# Mutations in a minibinder against a MoaF-like domain-containing protein from Bacillota

Target sequence: MTMYEKLNGKQLEVKYETGAHYRMTYLSENELKWEALSEVAEGEATTGTEPYWAYEVAEGIYHIDWIEQDGMTAAQTVDFNKLQATAFLTWGDESERGGRGKILMHGTITVIG

Starting binder sequence: GKMTLADLIAQLQRAAARLRRLIREAERKMENAKSPEERQLAKEYLQFRVYRLKRRAERLIARYQRQQ

All structures and binding outcomes described here were computational predictions, and none was measured experimentally.

## R18F/F48M

R18F/F48M was a predicted gain over the starting design and became the current lead. On the binder's first helix, R18 had rested against target A41, whereas phenylalanine covered the loop stretch E39, V40 and A41. On the second helix, M48 kept the phenylalanine's contacts with target M72 and W91 but lost L89. Binder Y51 also reached target M72 and G92, and binder R49 formed a hydrogen bond to the backbone of target E39. Broader loop coverage and a more flexible side chain against the strands were both plausible causes.

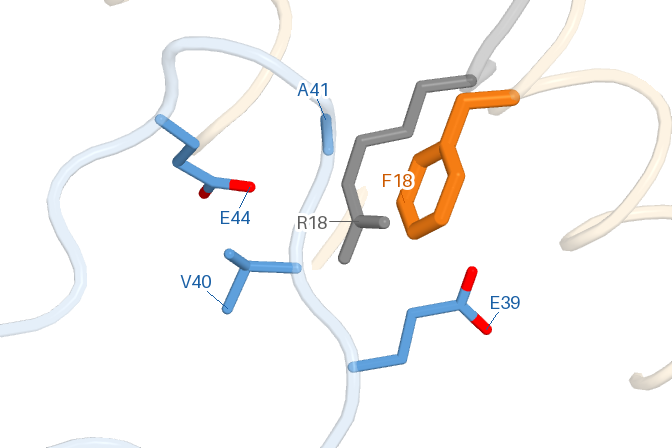
R18F beside target E39, V40, A41 and E44, with the old side chain gray, the new one orange and target residues blue. In every panel, a dashed line is a polar contact in that particular model; the discussion ignores those that don't recur across predictions.

## E44A/R55K

No change in binding was predicted for E44A/R55K, so the current lead stood. On the second helix, alanine gave up the salt bridge from binder E44 to target K102 but still touched I103. K55 stayed against target D70 without the arginine's backbone hydrogen bond, and binder Y45 lost target M105. Neither polar link seemed essential, perhaps because water competes well for such groups.

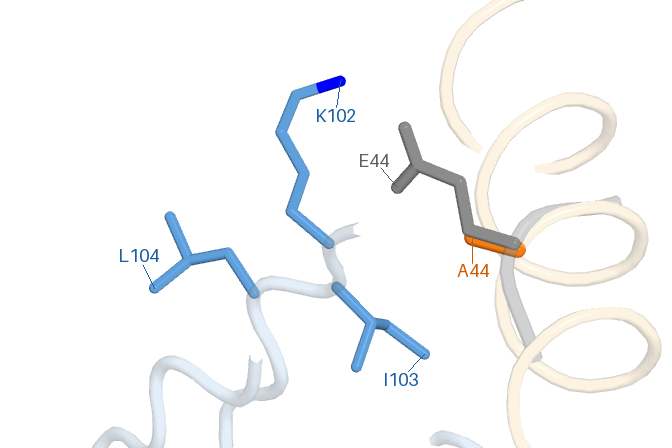
E44A near target K102, I103 and L104.

## R21S/E44D

R21S/E44D was expected neither to help nor to hurt. Serine was too short to preserve the salt bridge from binder R21 to target E39, while D44 retained both the bridge to target K102 and the contact with I103. Binder Y51 drew away from target G92. The charge pair at position 21 therefore appeared dispensable.

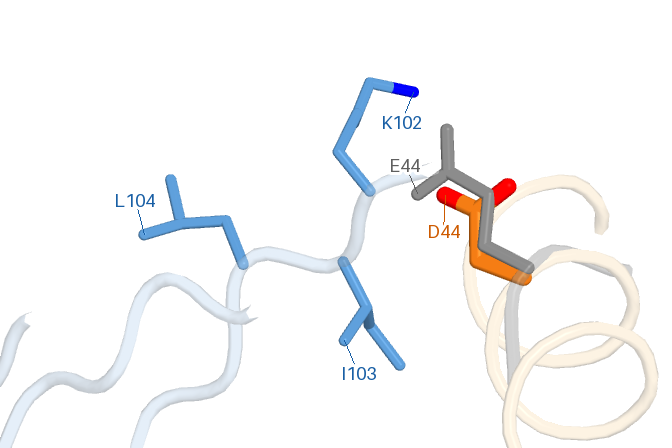
E44D alongside target K102, I103 and L104.

## Q13E/P36E

The prediction for Q13E/P36E matched that of the current lead. Neither position, one on each binder helix, made lasting contact with the target before or after mutation. The added negative charges presumably lay too far from the interface to matter.

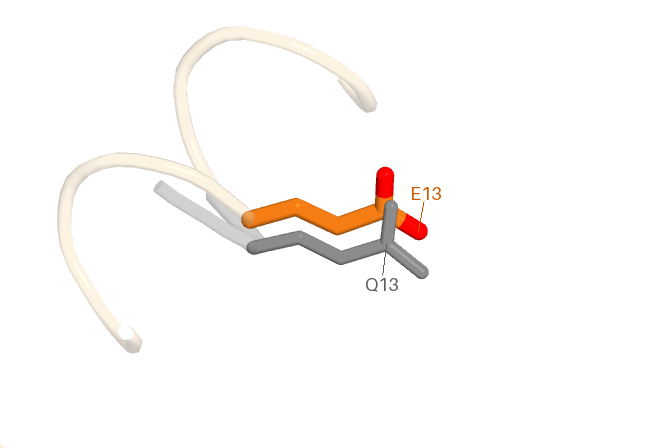
Q13E, with no target residue near enough to be drawn.

## L41V/R55E

L41V/R55E brought neither a predicted gain nor a loss. Binder L41, early in the second helix, had lain against target E17, T18 and I103; the shorter valine reached only E17. E55 lost the arginine's hydrogen bond but remained beside target D70, while binder Y51 eased off that residue. Tolerance of an acid next to an aspartate suggested that charge at position 55 mattered little.

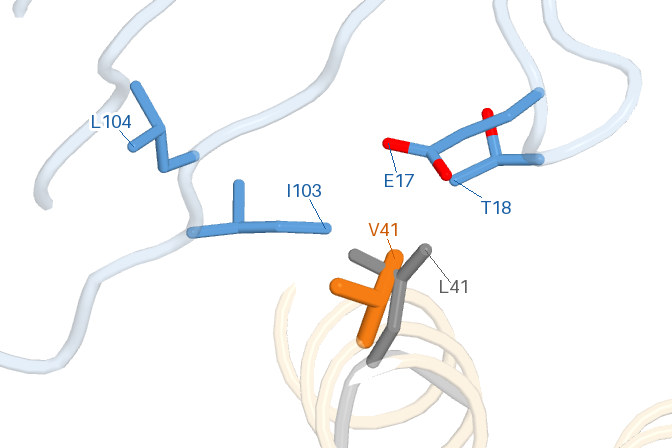
L41V with target E17, T18, I103 and L104.

## E44D/R56E

Predicted binding was essentially unchanged by E44D/R56E. Binder D44 again paired with target K102. Binder R56 had donated hydrogen bonds to the backbone of target E42 and G43; glutamate could not, but it still lay against target G43 and E44. Binder Y45 and Y51 lost target M105 and G92, respectively. The loop evidently did not require an arginine here.

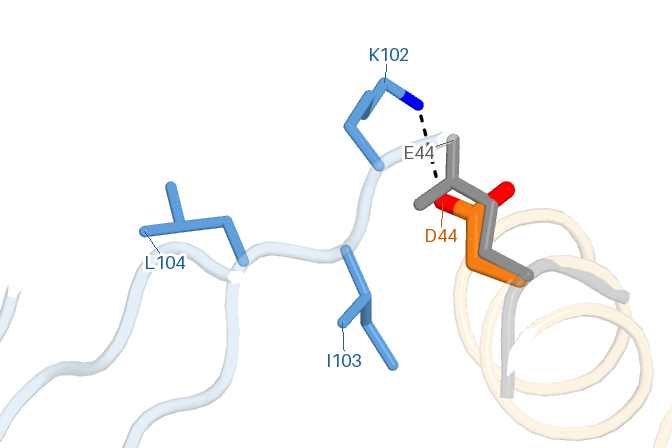
E44D next to target K102, I103 and L104.

## E44F/Y45S

E44F/Y45S was expected to hurt and was set aside. Binder F44 lay against target K102 and I103 but could form no salt bridge. Binder Y45 had spanned target T18, A20, I103 and M105, whereas serine only grazed T18 and I103. Since alanine at 44 had already shown the bridge to be expendable, uncovering this largely nonpolar patch was a likely cause, although the bulk of F44 may have contributed.

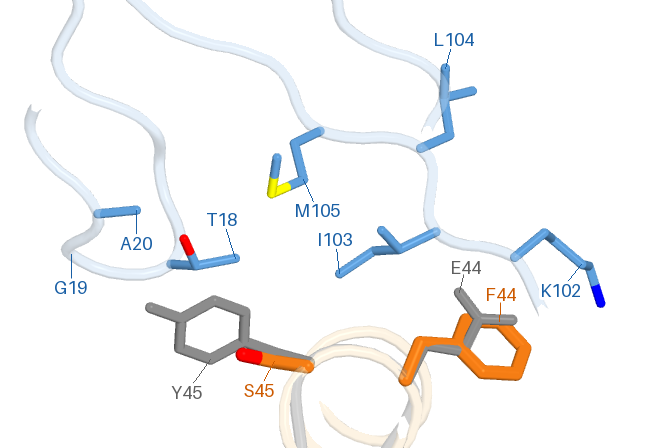
E44F/Y45S facing target T18, A20, K102, I103 and M105.

## R28E/K54R

With R28E/K54R, predicted binding stayed level. Binder position 28 had no stable target partner with either charge. K54 had also been free, and its longer replacement merely brushed target G92, apparently too lightly to matter.

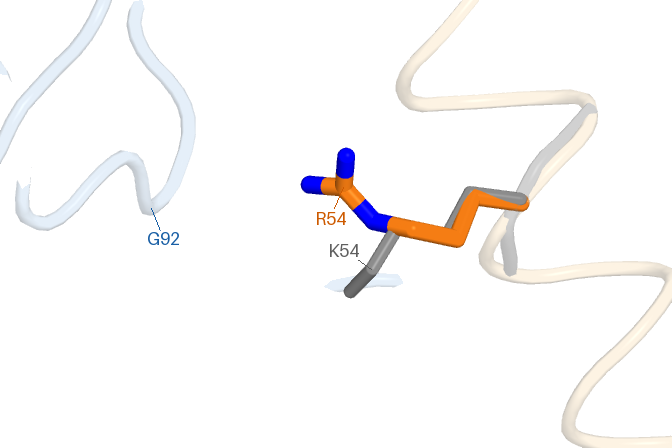
K54R near target G92.

## Y45H/M48V

A predicted loss followed from Y45H/M48V. Of the tyrosine's partners, binder H45 kept only target T18, while V48 still met target M72 and W91. Binder R49 lost its hydrogen bond to target E39, and binder Y51 lost target G92. The smaller, more polar histidine seemed a poor cover for the nonpolar strand residues, though valine's weak helix preference might also have counted.

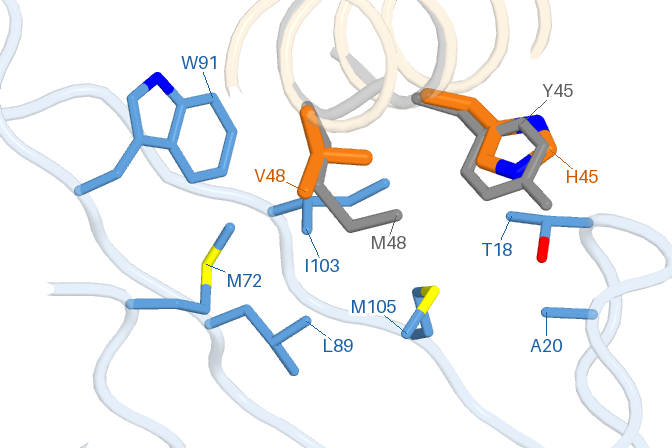
Y45H/M48V against target T18, A20, M72, W91, I103 and M105.

## F18N/Y51L

F18N/Y51L produced a large predicted loss. Binder N18 traded target E39 and V40 for E42, hydrogen bonding to its backbone, and still touched A41. Binder Y51, midway along the second helix, had bonded to the backbone of target D70 and lain against D70, M72, W91 and G92; leucine retained only W91. Binder R52 also lost its salt bridge to target D70. New contacts from binder L22, R49 and L53 to the target's A41–E44 loop did not compensate. Losing the tyrosine's ring and hydroxyl was a plausible cause, but was not tested alone.

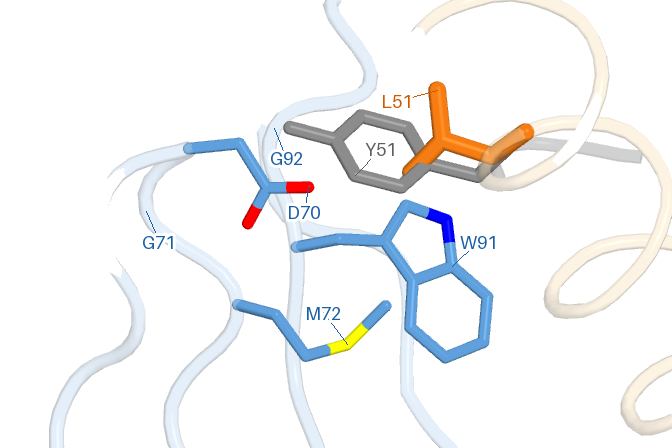
Y51L beside target D70, M72, W91 and G92.

## Y51P/R55K

The model expected Y51P/R55K to hurt. Neither new binder residue held on to the target, so their links to target D70 disappeared, along with the tyrosine's contacts with M72, W91 and G92. Binder R49 switched from target E39 to a salt bridge with target E44, and binder Y45 and R56 each lost an interaction. R55K had been tolerated earlier, which pointed to the proline, a residue that lacks the tyrosine's reach and tends to distort helices.

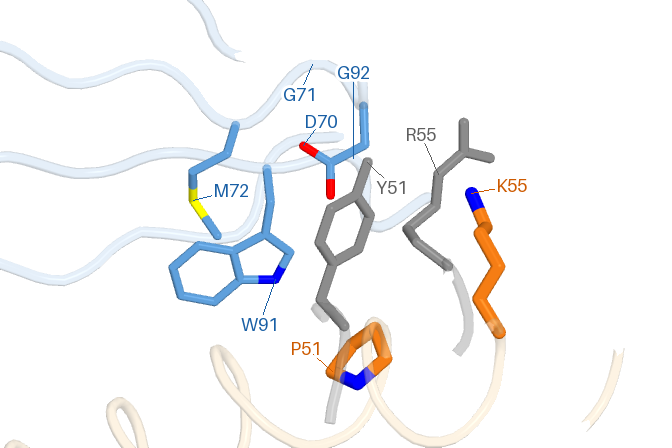
Y51P/R55K opposite target D70, M72, W91 and G92.

## L41E/R49L

For L41E/R49L, the predicted loss was large. Binder E41 kept target T18 but lost I103 and brought a negative charge close to target E17. Binder L49 left the target, removing the hydrogen bond to the E39 backbone. A new salt bridge from binder R56 to target E44 did not offset this. Because valine had been tolerated at 41, repulsion seemed a better explanation than reduced packing, although the missing arginine could have shared the blame.

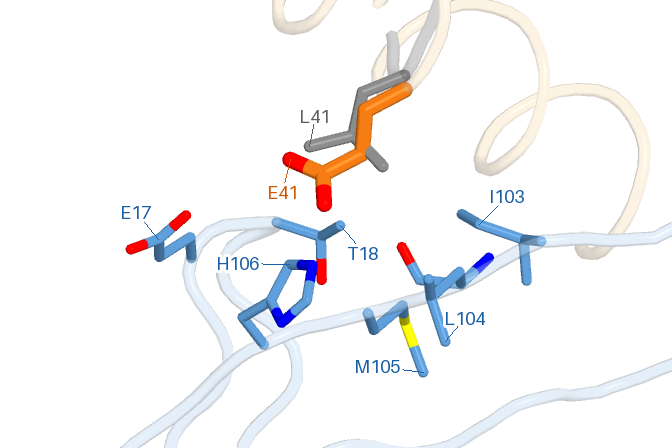
L41E near target E17, T18, I103 and M105.

## Y45M/Y51I

Y45M/Y51I was expected to hurt badly. Binder M45 reached target T18 and I103 but not A20 or M105. Binder I51 touched only target W91, and binder R52 lost its bridge to target D70, as it had alongside L51. Both replacements were hydrophobic, suggesting that these sites needed the shape of tyrosine, and perhaps its hydroxyl, as well as nonpolar surface.

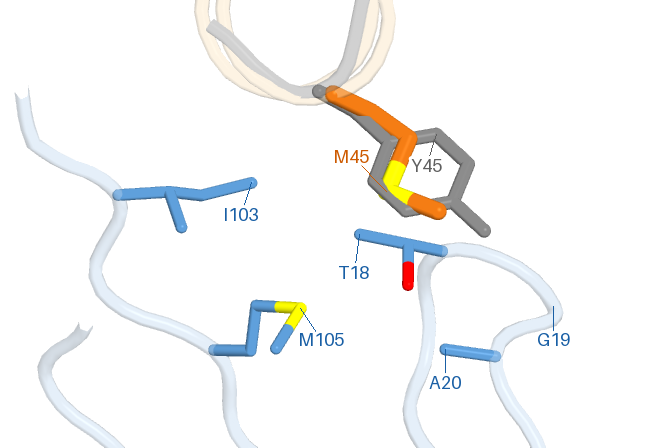
Y45M with target T18, A20, I103 and M105.

## R55K/R56V

R55K/R56V was expected to help, and it replaced the current lead. Binder K55 stayed against target D70 and binder V56 against target G43 and E44, both without the arginines' backbone hydrogen bonds. Binder R59 now bonded to the backbone of target G43, and binder R52 settled against target E44, while binder R14 and Y51 lost some packing. Since lysine at 55 had brought no gain earlier, valine was the likelier contributor, though it was never tested alone. Its compact, uncharged side chain may have let neighboring arginines approach the loop.

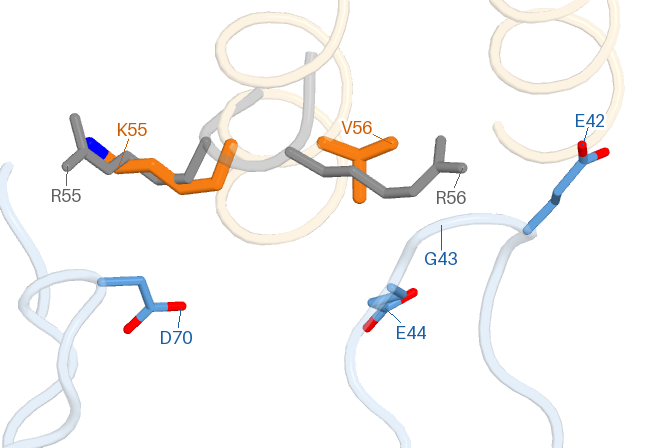
R56V/R55K beside target E42, G43, E44 and D70.

## E44M/L53Y

Against the new lead, E44M/L53Y was a predicted loss. Binder M44 kept target I103 but lost K102. Binder L53 had rested on target A41, and tyrosine made no lasting contact. Binder K29 lost its hydrogen bond to the backbone of target T18, and binder Y51 lost target G92, although binder R14 and R49 gained loop contacts. The larger ring may have fitted poorly beside the loop, but its effect could not be separated from the methionine's.

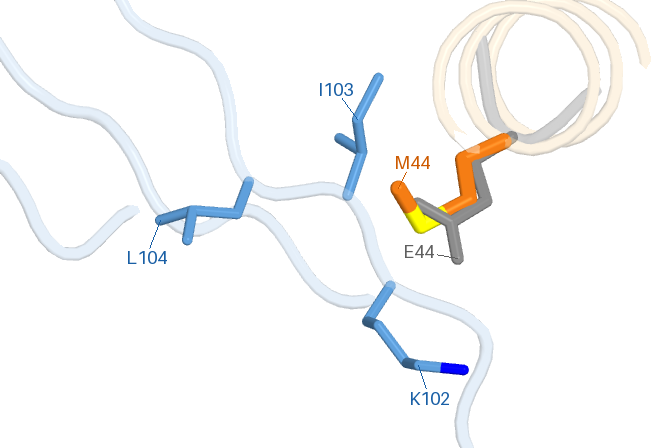
E44M near target K102, I103 and L104.

## R21K/Q47M

R21K/Q47M left the prediction about where it was. Binder K21 preserved the salt bridge to target E39. Binder Q47 had only skimmed target W91 and E96, and methionine likewise skimmed W91, so its greater hydrophobicity probably buried little extra surface.

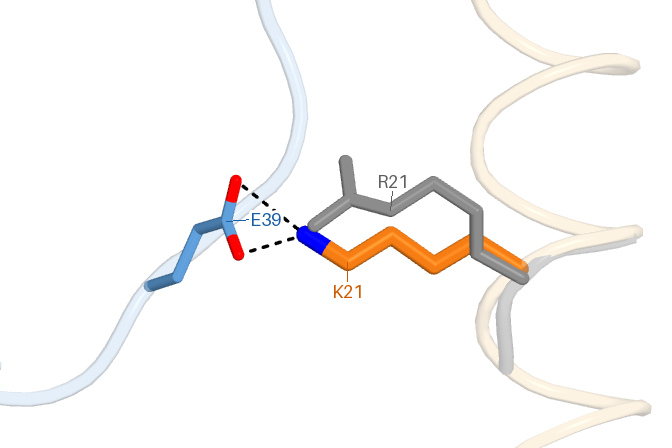
R21K beside target E39.

## R14M/F18I

Binding was expected to suffer from R14M/F18I. Binder M14 could not keep the arginine's salt bridge to target E42, and binder I18 touched target A41 and E42 instead of spanning E39 to A41. Binder K29, R49 and R59 all lost hydrogen bonds to the target backbone, with R49 turning to target E44. These scattered changes suggested a looser overall fit, which could not be assigned to either mutation.

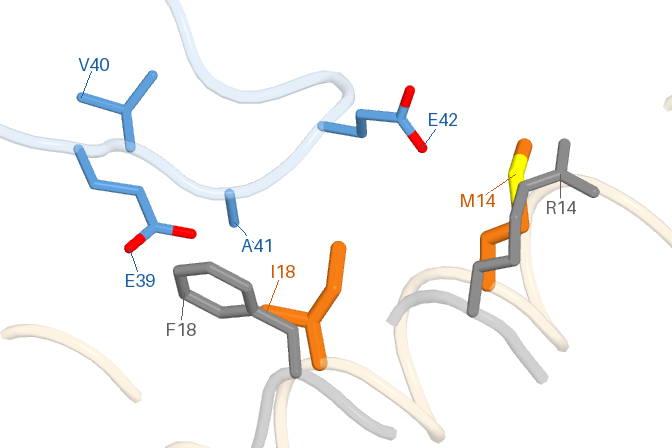
F18I/R14M along target E39, V40, A41 and E42.

## F18G/K29R

F18G/K29R was predicted to make little difference, and the current lead was kept. Binder G18 scarcely reached target A41 and E42, while R29 preserved the hydrogen bond to target T18. Binder R21 moved against target A41 and took over the salt bridge to E42 from binder R14, and binder R49 lost its bond to target E39. This rearrangement may have compensated for the missing ring. The result cautioned against blaming earlier losses simply on the removal of F18.

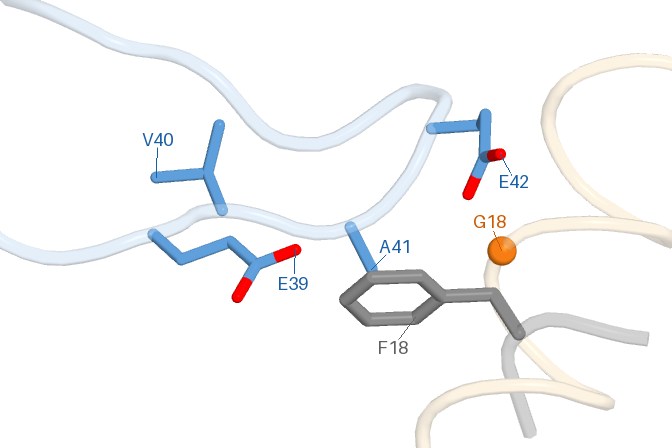
F18G facing target E39, V40, A41 and E42.

## E44Y/R59F

E44Y/R59F gave a large predicted loss, and the binder could no longer be placed reliably on the target. In the current lead, binder E44 had paired with target K102 and touched I103, and binder R59 had bonded to the backbone of target G43. Aromatic rings at these separated sites might have obstructed docking, but without a dependable structure the contacts offered no explanation.

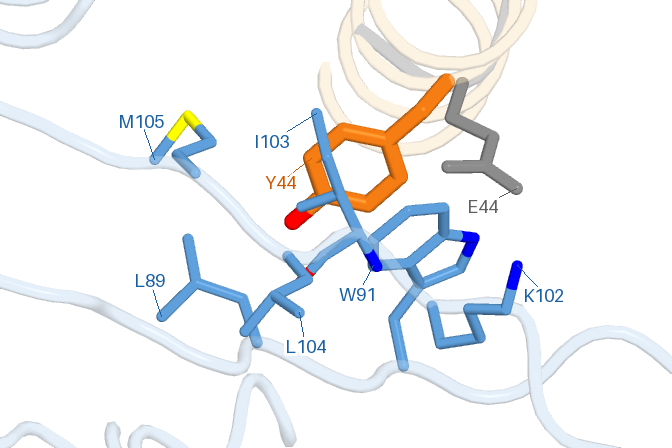
E44Y overlaid on the earlier design's pose, near target L89, W91, K102, I103 and M105.

## The final design

The best design carried R18F/F48M and R55K/R56V. It was a large predicted gain over the start, and its interface was modelled with confidence.

Final binder sequence: GKMTLADLIAQLQRAAAFLRRLIREAERKMENAKSPEERQLAKEYLQMRVYRLKKVAERLIARYQRQQ

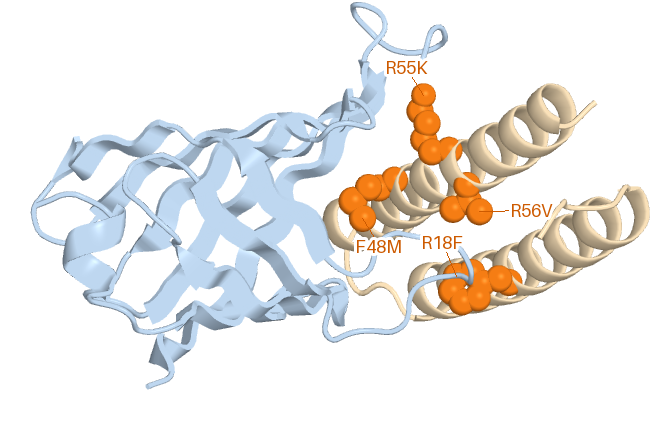
The final complex, with the target pale blue, the binder pale orange and side chains differing from the start as orange spheres.

## What the target wants from a binder

The predictions favored a second helix bearing two tyrosines: Y45 over target T18, A20, I103 and M105, and Y51 against target M72, W91 and G92 with a hydrogen bond to the D70 backbone. Every variant replacing either was a predicted loss, although each carried a second mutation. Between them, methionine at 48 suited target M72 and W91, and binder R52, never mutated, paired with target E68 and D70.

Along the target's acidic E39–E44 loop, the favored arrangement combined compact nonpolar residues, L53 and V56, with arginines at 14, 49 and 59 for salt bridging or backbone hydrogen bonding. Phenylalanine fitted at 18 but was not indispensable. Position 41 accepted leucine or valine, position 44 alanine or an acid, and position 29 either lysine or arginine to bond with target T18. Positions 21 and 55 were permissive.

The predictions argued against an acid at 41 beside target E17, proline at 51, and large hydrophobic residues at 44. Bulky rings at 53 and 59 also appeared only in variants with predicted losses.